# Designing an antibody against the BTBD9 BTB domain

The target is the BTB domain of mouse BTB/POZ domain-containing protein 9: GDVTFVVEKKHFPAHRVILAARCQYFRALLYGGMRESQPEAEIPLQDTTAEAFTMLLRYIYTGRATLTD

Starting antibody Fv (chains numbered sequentially, with H: for heavy, L: for light and no prefix for target residues): VH: EVKLEESGGGLVQAGGSMKLSCVASGFTFSDYWMNWVRQSPEKGLEWVAEIRNKANNYATHYAESVKGRFSISRDDSRSTVYLQMNNLRAEDTGIYYCTRTMGFLPYAFLYWGQGTSVTVSS VL: DIVLTQSPASLAVSPGQRATISCRPSESLSDNDIDFINWFQQKPGQPPKLLIYAPFLLASGVPARFTGSGSGTDFSLNIHPMEEDDIAMYFCQQGSRGSVTFGGGTKLEIK

This is the structural model for those sequences.
């Protein structure tokens, strides 16, 4: 991956282009010309858990609600 | 602990102006988008305005019903978001909430203040 | 703007039973971004409280008896088992492309 999120001290490597294609917030954050848009940025996230963020990333990457039955 | 505290509401005559403030604490204010949402018995919950963070050039967007009359702004050094309301109408009456989104989901309104009441009399 | 139609407008459910609240957007929410339905609870004299985001993830501190599901034009909030503490108004909400709308609300009561 070319960006890493930090949630509850866990590291989540990800791909800028996939996140930006599927999510307006990440599109602006990662390509908006700020510090977070630089290569190899580590971006701490509040307001979520490692478990929830795992499920959200899977949803963004696959486009499926596979986190439910 | 995240805290949002609105102020500046009250009674105002139709056609008048009013400025609301919301002081934030417990988080890095400059990293977050901020919004105003209002609520009335007649219209329910109604989004009013957003102002984005520095990474998004402080871009602003408005509900059609307030466009041209309301202006949202922020002062990151004071951790404060503002709503300037001009040419007020009776339908602008309601409780105005300041909200902060989840940082990575910009339309998931996670934290809300207690609201400030605005009454526009004719 | 996307109109969110909630049903029913009012619902009475016995403790321990299942409450189901529907939210139907006027357009599909899954056409280019992963668009989300969020759910809020509001008790008298309080601001709304986020329960569910994206449209099945629990906000922190929300009990697992709340479940969100759906996609496209059909979303639901399910409460099972129903508890007296769940008496409140419930609102669905969407936001995409700088446009935010809320459903009209559902009043949930004890039967």
């Amino acid at each position: 991956g070319d960006v890493t999120f930090v949630v509850e001290k866990k590291h989540f490597p990800a791909h800028r282009v996939i996140l930006a294609a599927r999510c307006q917030y990440f599109r602006a954050l990662l390509y908006g010309g700020m510090r977070e848009s630089q290569p190899e940025a580590e971006i701490p996230l509040q307001d979520t858990t490692a478990e929830a963020f795992t499920m959200l990333l899977r949803y963004i990457y696959t486009g499926r609600a596979t986190l439910t039955d | 602990e995240v805290k949002l505290e609105e102020s500046g509401g009250g009674l105002v005559q139709a056609g008048g102006s009013m400025k609301l403030s919301c002081v934030a604490s417990g988080f890095t204010f400059s990293d977050y988008w901020m919004n105003w949402v209002r609520q009335s018995p007649e219209k329910g919950l109604e989004w009013v305005a957003e102002i984005r963070n520095k990474a998004n050039n402080y871009a602003t967007h408005y509900a059609e019903s307030v466009k041209g009359r309301f202006s949202i702004s922020r002062d990151d050094s004071r951790s404060t978001v503002y709503l300037q309301m001009n040419n007020l109408r009776a339908e602008d009456t309601g409780i105005y909430y300041c909200t902060r989104t989840m940082g990575f989901l910009p339309y998931a309104f996670l934290y809300w203040g207690q609201g400030t009441s605005v009454t526009v009399s004719s | 703007d996307i109109v969110l139609t909630q049903s029913p407008a009012s619902l009475a459910v016995s403790p321990g039973q299942r409450a189901t609240i529907s939210c139907r957007p006027s357009e599909s929410l899954s056409d280019n971004d992963i668009d989300f339905i969020n759910w809020f609870q509001q008790k008298p004299g309080q601001p709304p409280k986020l329960l569910i985001y994206a449209p099945f993830l629990l906000a922190s501190g929300v009990p697992a008896r709340f479940t969100g599901s759906g996609s496209g034009t059909d979303f639901s909030l399910n409460i099972h088992p129903m508890e007296e503490d769940d008496i409140a108004m419930y609102f669905c909400q969407q936001g995409s492309r700088g446009s935010v709308t809320f459903g009209g609300g559902t009043k949930l009561e004890i039967k």

All structures and effects on binding described here are computational predictions, and none has been measured.

## The light-chain loops and the heavy-chain contacts with Y25

Trial 1. What does L:D31->S + L:N32->D + L:P55->M do to the starting design? In CDR-L1, L:D31 has no steady contact and L:N32 grazes A21. In CDR-L2, L:P55 grazes Y59.

Result: The set is predicted to be beneficial and is carried forward. L:M55 packs against Y59, L:D32 brushes A21 and R22, and L:S31 makes no steady contact. H:L105 and H:Y107 take over packing on Y25 from H:W33 and H:F104, and H:G103 loses its backbone hydrogen bond there. The longer methionine may cover Y59 better, but its contribution is not isolated.

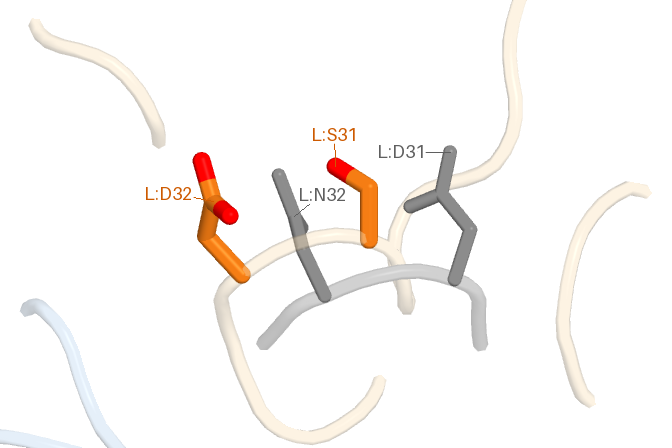
L:N32->D and L:D31->S, with old side chains gray and new ones orange; target residues, blue in close-ups, are too distant to appear here. Each close-up shows one of several predicted models, with close polar atoms joined by dashes; the text follows the consensus of the predictions, so the two can differ.

Trial 2. How does H:R100->N + H:Y107->I + L:D35->W fare? In CDR-H3, H:R100 forms a salt bridge with D47 and H:Y107 rests on Y25. L:D35 lightly touches Y59.

Result: The prediction is deleterious, with no reliable pose, and the mutations are dropped. Asparagine lacks the charge and reach of arginine, so losing the D47 bridge is a plausible cause.

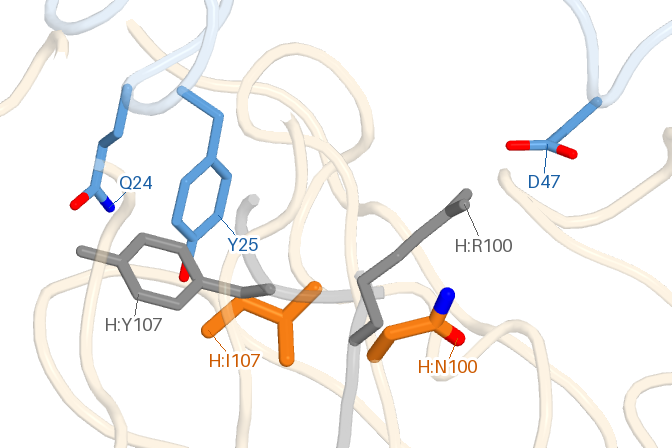
H:Y107->I and H:R100->N, with target Q24, Y25 and D47.

Trial 3. What follows from H:A55->S + H:P106->G? H:A55, in CDR-H2, has no steady contact, while H:P106, in CDR-H3, packs against Y25.

Result: Predicted to be beneficial, this pair joins the best design so far. H:S55 lies against M34, and H:G106 only skims Y25. Glycine may let the loop settle more comfortably, or the new M34 contact may be responsible.

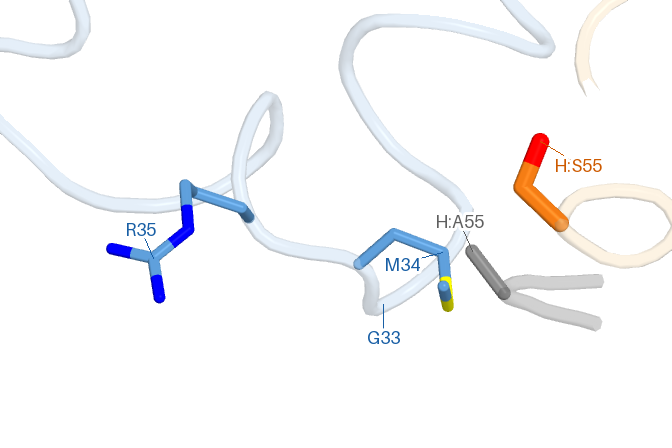
H:A55->S, with target G33, M34 and R35.

## The surface around C23, L56 and Y59

Trial 4. What is the effect of H:Y32->Q + H:N56->L + H:L105->W? The old contacts are all light: H:Y32 with Q46 and D47, H:N56 with A28, and H:L105 with C23 and Y25.

Result: The combination is predicted to be deleterious and is discarded. H:Q32 has no steady contact, but H:L56 packs on G32 and G33, and H:W105 on C23 and L56. H:S55 gains a hydrogen bond to the M34 backbone, and L:R97 bonds to Q24 through its own backbone. These gains do not explain the outcome, though tryptophan may be too bulky here.

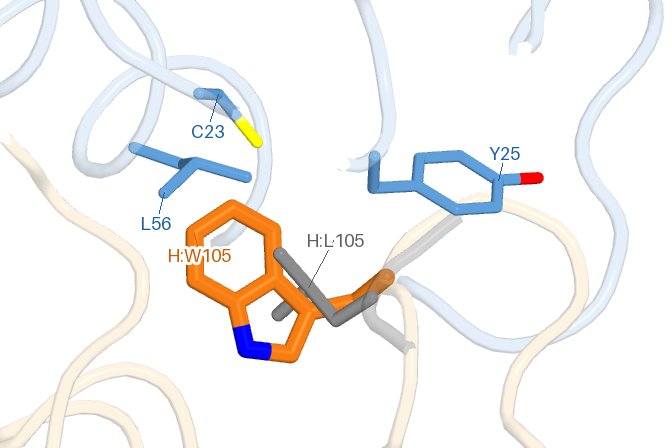
H:L105->W, with target C23, Y25 and L56.

Trial 5. Does H:T101->I + L:A54->G alter the fit? H:T101 brushes D47, and L:A54, in CDR-L2, brushes L56 and Y59.

Result: A deleterious effect is predicted, so neither is kept. H:I101 packs on Y25 and L:F36 on Y59, while L:G54 loses steady contact. Glycine could loosen CDR-L2, or isoleucine could disturb CDR-H3; the contacts do not settle it.

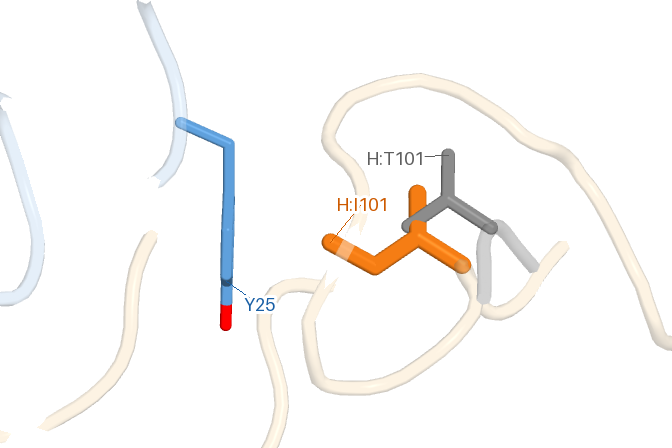
H:T101->I, with target Y25.

Trial 6. What happens with L:D33->G + L:L58->R? L:D33 packs against Q24, whereas L:L58, in CDR-L2, has no steady contact.

Result: The pair is predicted to be neutral and is not adopted. L:G33 grazes Y59 and L:R58 finds no partner. L:F36 gains packing on L56 and L:R97 a backbone hydrogen bond to Q24, perhaps offsetting the lost aspartate contact.

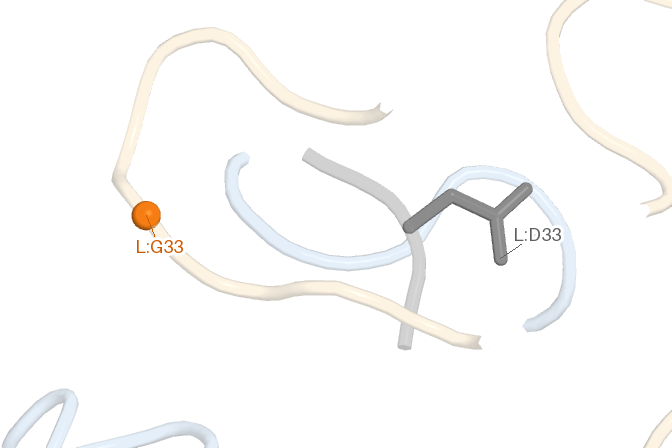
L:D33->G, with the old binder laid onto the new pose and no target residue near enough to draw.

Trial 7. How does the interface respond to H:W33->Y + H:M102->Y + L:I34->F? H:W33 packs on Y25 and H:M102 on D47. L:I34 lies against Y59 and I60 and shares a backbone-to-backbone hydrogen bond with R22.

Result: This set is predicted to be strongly deleterious, gives no dependable pose and is left behind. Rigid rings may not fit where methionine and isoleucine sit against the target, although no single mutation can be blamed.

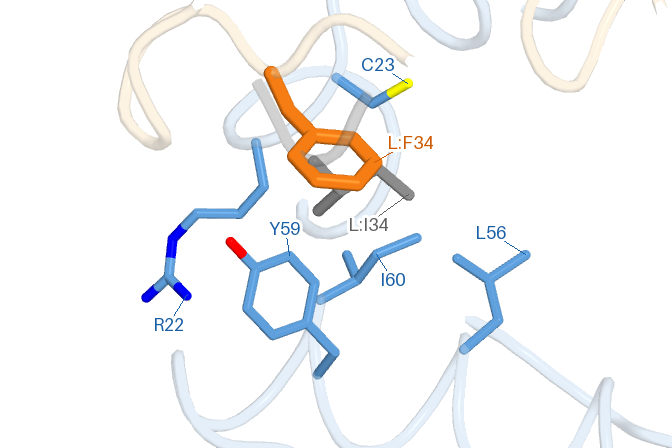
L:I34->F, with target R22, C23, L56, Y59 and I60.

Trial 8. What about L:S30->I + L:L58->R? Neither L:S30, in CDR-L1, nor L:L58 touches the target steadily.

Result: The predicted effect is neutral, and the best design so far stands. Neither new side chain makes steady contact, which probably explains the indifference.

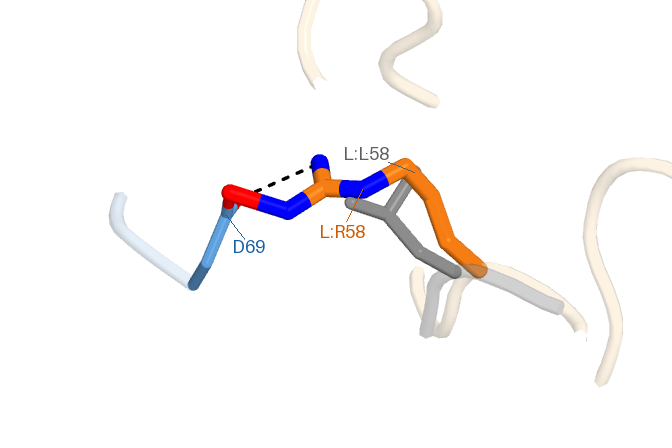
L:L58->R, with target D69.

## The D47 region and its neighbouring loops

Trial 9. What comes of H:R100->N + L:A54->I + L:M55->P? H:R100 bridges to D47. L:A54 lightly touches L56 and Y59, and L:M55 now only grazes Y59 and A65.

Result: The mutations are predicted to be strongly deleterious and are rejected. No reliable pose emerges. As in trial 2, the D47 bridge is a suspect, but isoleucine may also crowd CDR-L2, and proline undoes part of trial 1.

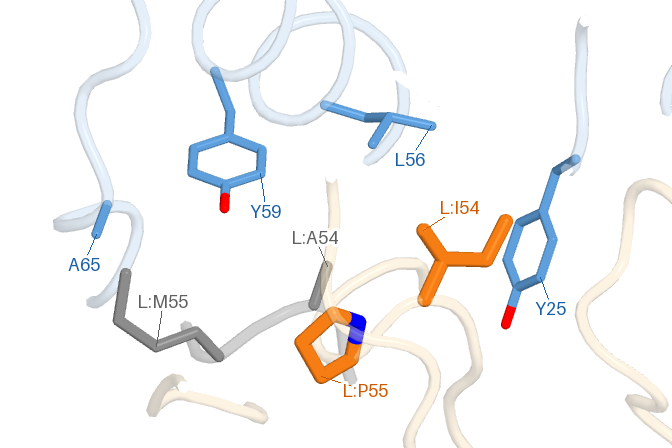
L:A54->I and L:M55->P, with target Y25, L56, Y59 and A65.

Trial 10. How does H:Y107->H + H:L110->E + L:Y53->A turn out? H:Y107 no longer has a steady contact, H:L110 packs on D47, and the framework residue L:Y53 hydrogen-bonds to T48.

Result: With no trustworthy pose, the set is predicted to be strongly deleterious and is dropped. Glutamate would put a negative charge beside D47, and alanine cannot supply the tyrosine's hydrogen bond. Either could matter.

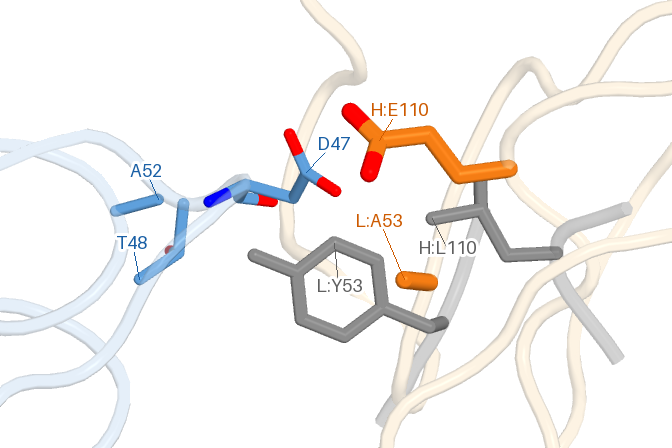
H:L110->E and L:Y53->A, with target D47, T48 and A52.

Trial 11. What does H:M102->K + L:D33->N + L:R97->Q bring? H:M102 rests on D47 and L:D33 on Q24, which L:R97 of CDR-L3 also grazes.

Result: The prediction is strongly deleterious, the pose is unresolved, and nothing is kept. Lysine might seem suited to D47, but H:R100 already pairs with that residue, and a second positive charge may be a poor substitute for methionine's packing. The light-chain mutations could also contribute.

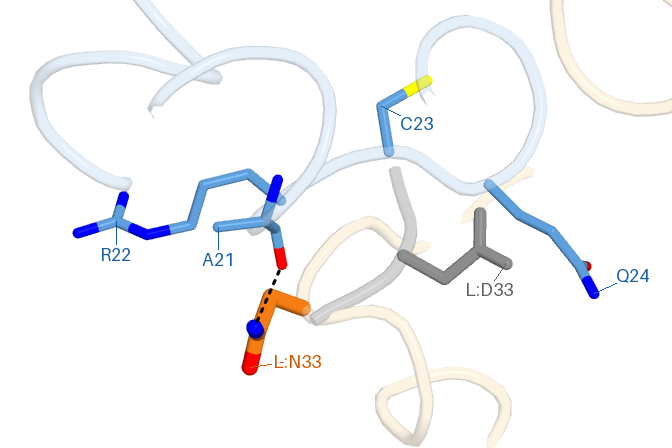
L:D33->N, with target A21, R22, C23 and Q24.

## CDR-H2, CDR-H3 and the stretch from R22 to M34

Trial 12. What is the effect of H:S55->A + H:L105->F? H:S55 packs on M34, and H:L105 skims C23 and Y25.

Result: This pair is predicted to be deleterious and is set aside. H:A55 only brushes G32 and M34, while H:F105 packs on C23. Together with trials 3 and 4, this suggests a preference for H:S55 and against a ring at H:105, though neither is tested alone.

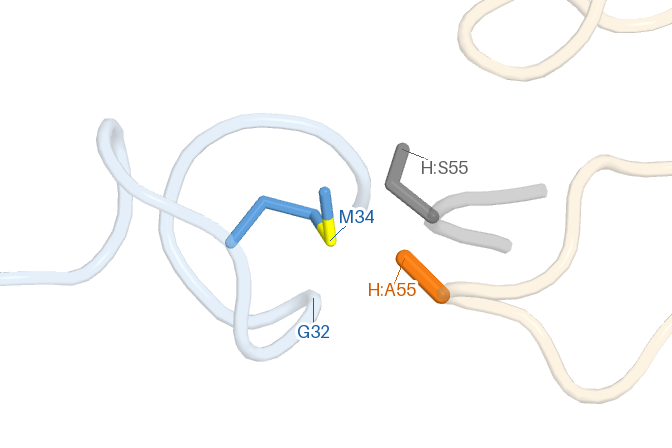
H:S55->A, with target G32 and M34.

Trial 13. How does H:W33->V + H:Y107->R + L:F36->Y compare? H:W33, in CDR-H1, packs on Y25. H:Y107 and L:F36, in CDR-L1, have no steady contact.

Result: The set is predicted to be beneficial and becomes the best design so far. H:V33 and H:R107 make no steady contact, and L:Y36 brushes C23, Q24 and Y25. L:D32 now packs on Q24 and hydrogen-bonds to its backbone, and H:L105 packs on L56, while L:I34 loses its bond to R22. The benefit may come from CDR-L1 reseating, and the tryptophan appears dispensable in this setting.

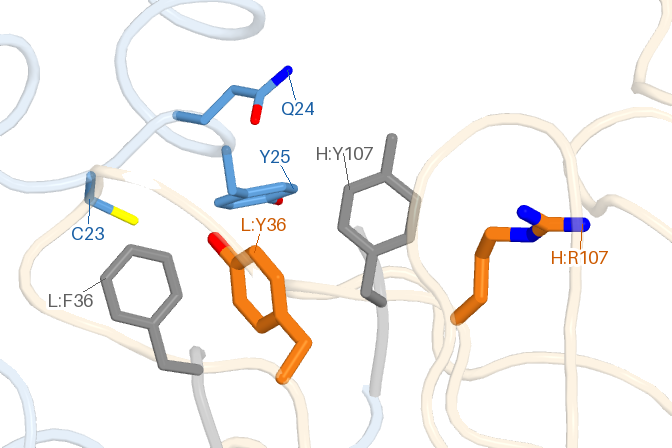
L:F36->Y and H:Y107->R, with target C23, Q24 and Y25.

## The light chain near E51 and Q24, and CDR-H3 alongside

Trial 14. What changes with L:D35->N + L:L58->R? L:D35 has no steady contact, and L:L58 now grazes A52.

Result: A beneficial effect is predicted, and both mutations are carried forward. L:R58 forms a salt bridge with E51, and L:N35 brushes Y59. L:D33 gains a backbone-to-backbone hydrogen bond with R22, while H:G103 loses a backbone bond to Y25 that had returned since trial 1. The same arginine has no partner in neutral trials 6 and 8, so it probably helps only once the pose brings E51 within reach. L:N35 may share the credit.

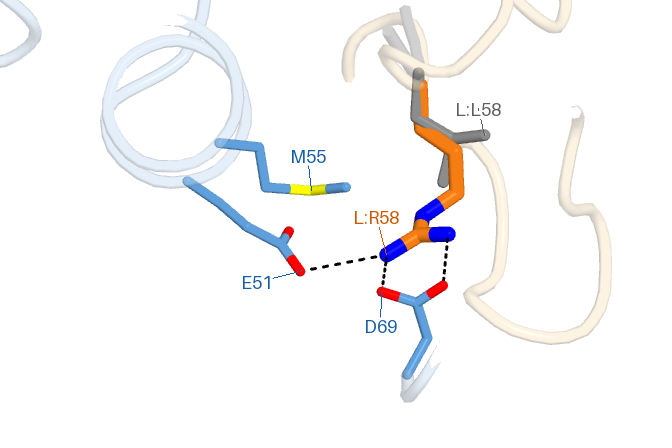
L:L58->R, with target E51, M55 and D69.

Trial 15. What does L:D32->A + L:R58->I do? L:D32 packs on C23 and Q24 and hydrogen-bonds to the Q24 backbone. L:R58 pairs with E51.

Result: The pair is predicted to be deleterious and is not kept. L:A32 merely grazes A21 and R22, and L:I58 grazes A52. Neighbouring L:D33 loses its salt bridge and backbone bond with R22, plus its backbone bond to Y59. Nonpolar side chains cannot replace the polar links, and L:D32 may also hold its loop in position.

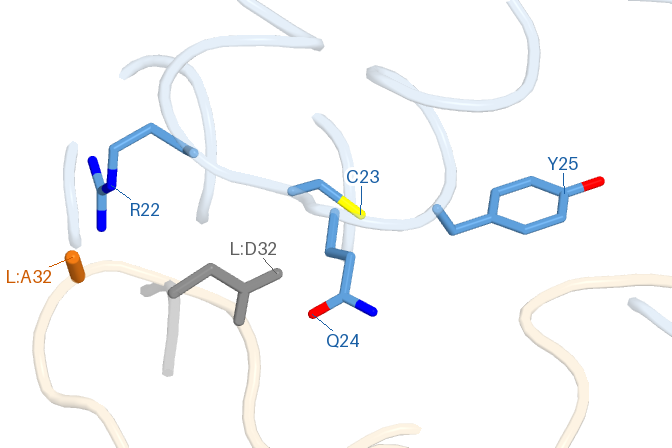
L:D32->A, with target R22, C23, Q24 and Y25.

Trial 16. How does H:R100->D + H:M102->N fare? Both old residues meet D47, the arginine through a salt bridge and the methionine through packing.

Result: Predicted to be strongly deleterious, the pair yields no reliable pose and is discarded. Aspartate likely turns attraction to D47 into repulsion, while the shorter, polar asparagine offers less packing surface.

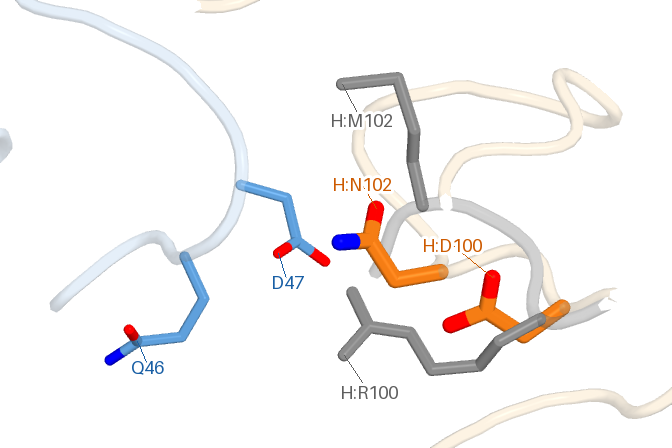
H:M102->N and H:R100->D, with target Q46 and D47 and the variant laid onto the earlier design's pose.

Trial 17. What follows from L:N35->A + L:Y36->F? L:N35 lightly touches Y59, and L:Y36 brushes C23, Q24 and Y25.

Result: The effect is predicted to be strongly deleterious, and both are dropped. Neither new residue has a steady contact. L:D33 takes over packing on C23 and bonds to the C23 and Q24 backbones, while L:D32 loses its hold on both residues. The removed amide and hydroxyl may help position CDR-L1 despite their light contacts.

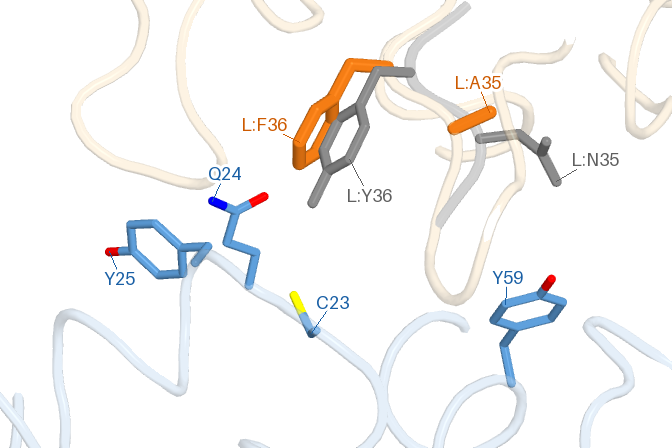
L:Y36->F and L:N35->A, with target C23, Q24, Y25 and Y59.

Trial 18. What happens with H:G106->P + H:L110->A? H:G106 has no steady contact, and H:L110 packs against D47.

Result: The pair is predicted to be deleterious and is not adopted. H:P106 packs on Y25 and H:Y111 gains a hydrogen bond to D47, but H:A110 loses contact and H:L105 leaves L56. L:D33 again displaces L:D32 at C23 and the Q24 backbone. A stiffer loop or the missing leucine may shift the whole fit.

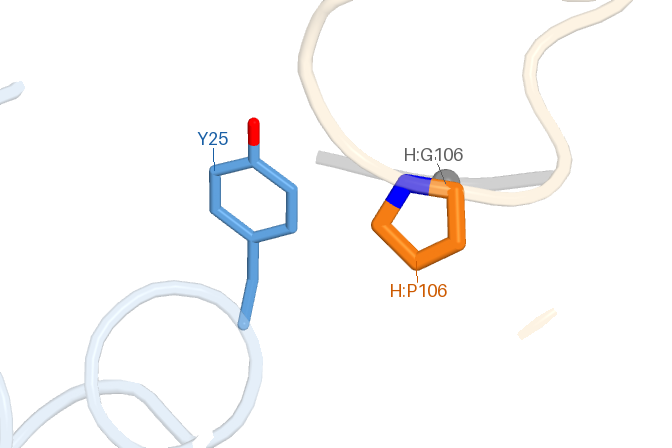
H:G106->P, with target Y25.

## What the target wants from a binder

The overall best design comes from trial 14 and carries the mutations of trials 1, 3, 13 and 14. It has a confidently modelled interface and is predicted to bind far better than the start.

Its sequence is: VH: EVKLEESGGGLVQAGGSMKLSCVASGFTFSDYVMNWVRQSPEKGLEWVAEIRNKSNNYATHYAESVKGRFSISRDDSRSTVYLQMNNLRAEDTGIYYCTRTMGFLGRAFLYWGQGTSVTVSS VL: DIVLTQSPASLAVSPGQRATISCRPSESLSSDDINYINWFQQKPGQPPKLLIYAMFLRASGVPARFTGSGSGTDFSLNIHPMEEDDIAMYFCQQGSRGSVTFGGGTKLEIK

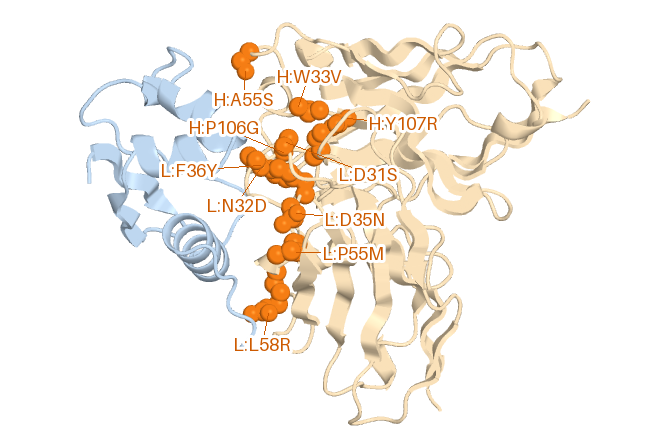
The whole final complex, with the target pale blue, the binder pale orange and side chains that differ from the start as orange spheres.

The predictions favor a hydrophobic centre. H:F104 packs among Y25, F26, L45, T48, F53 and L56, with H:L105 beside it on Y25 and L56. L:I34, L:F56 and L:L57 together cover C23, A52, M55, L56, Y59 and A65. H:F104, L:F56 and L:L57 are never mutated, so their importance is inferred from contacts alone.

At D47, the predictions favor a positive partner, H:R100, flanked by nonpolar H:M102 and H:L110 and a backbone hydrogen bond from H:G103. Every variant that replaces H:R100 or H:M102 loses a reliable pose, although each carries other mutations too. Nearby, L:Y53 supplies a hydrogen bond to T48.

Around the rim, matched polar groups are favored: L:D32 at the Q24 backbone, L:D33 at R22 and L:R58 at E51. L:N35, L:Y36, H:S55 and H:G106 appear to help less directly, perhaps by shaping their loops.

The predictions argue against acidic residues beside D47, aromatic rings at H:102, H:105 or L:34, and stripping polar groups from CDR-L1. These cautions all rest on combined mutations, and added contacts alone do not ensure better predicted binding.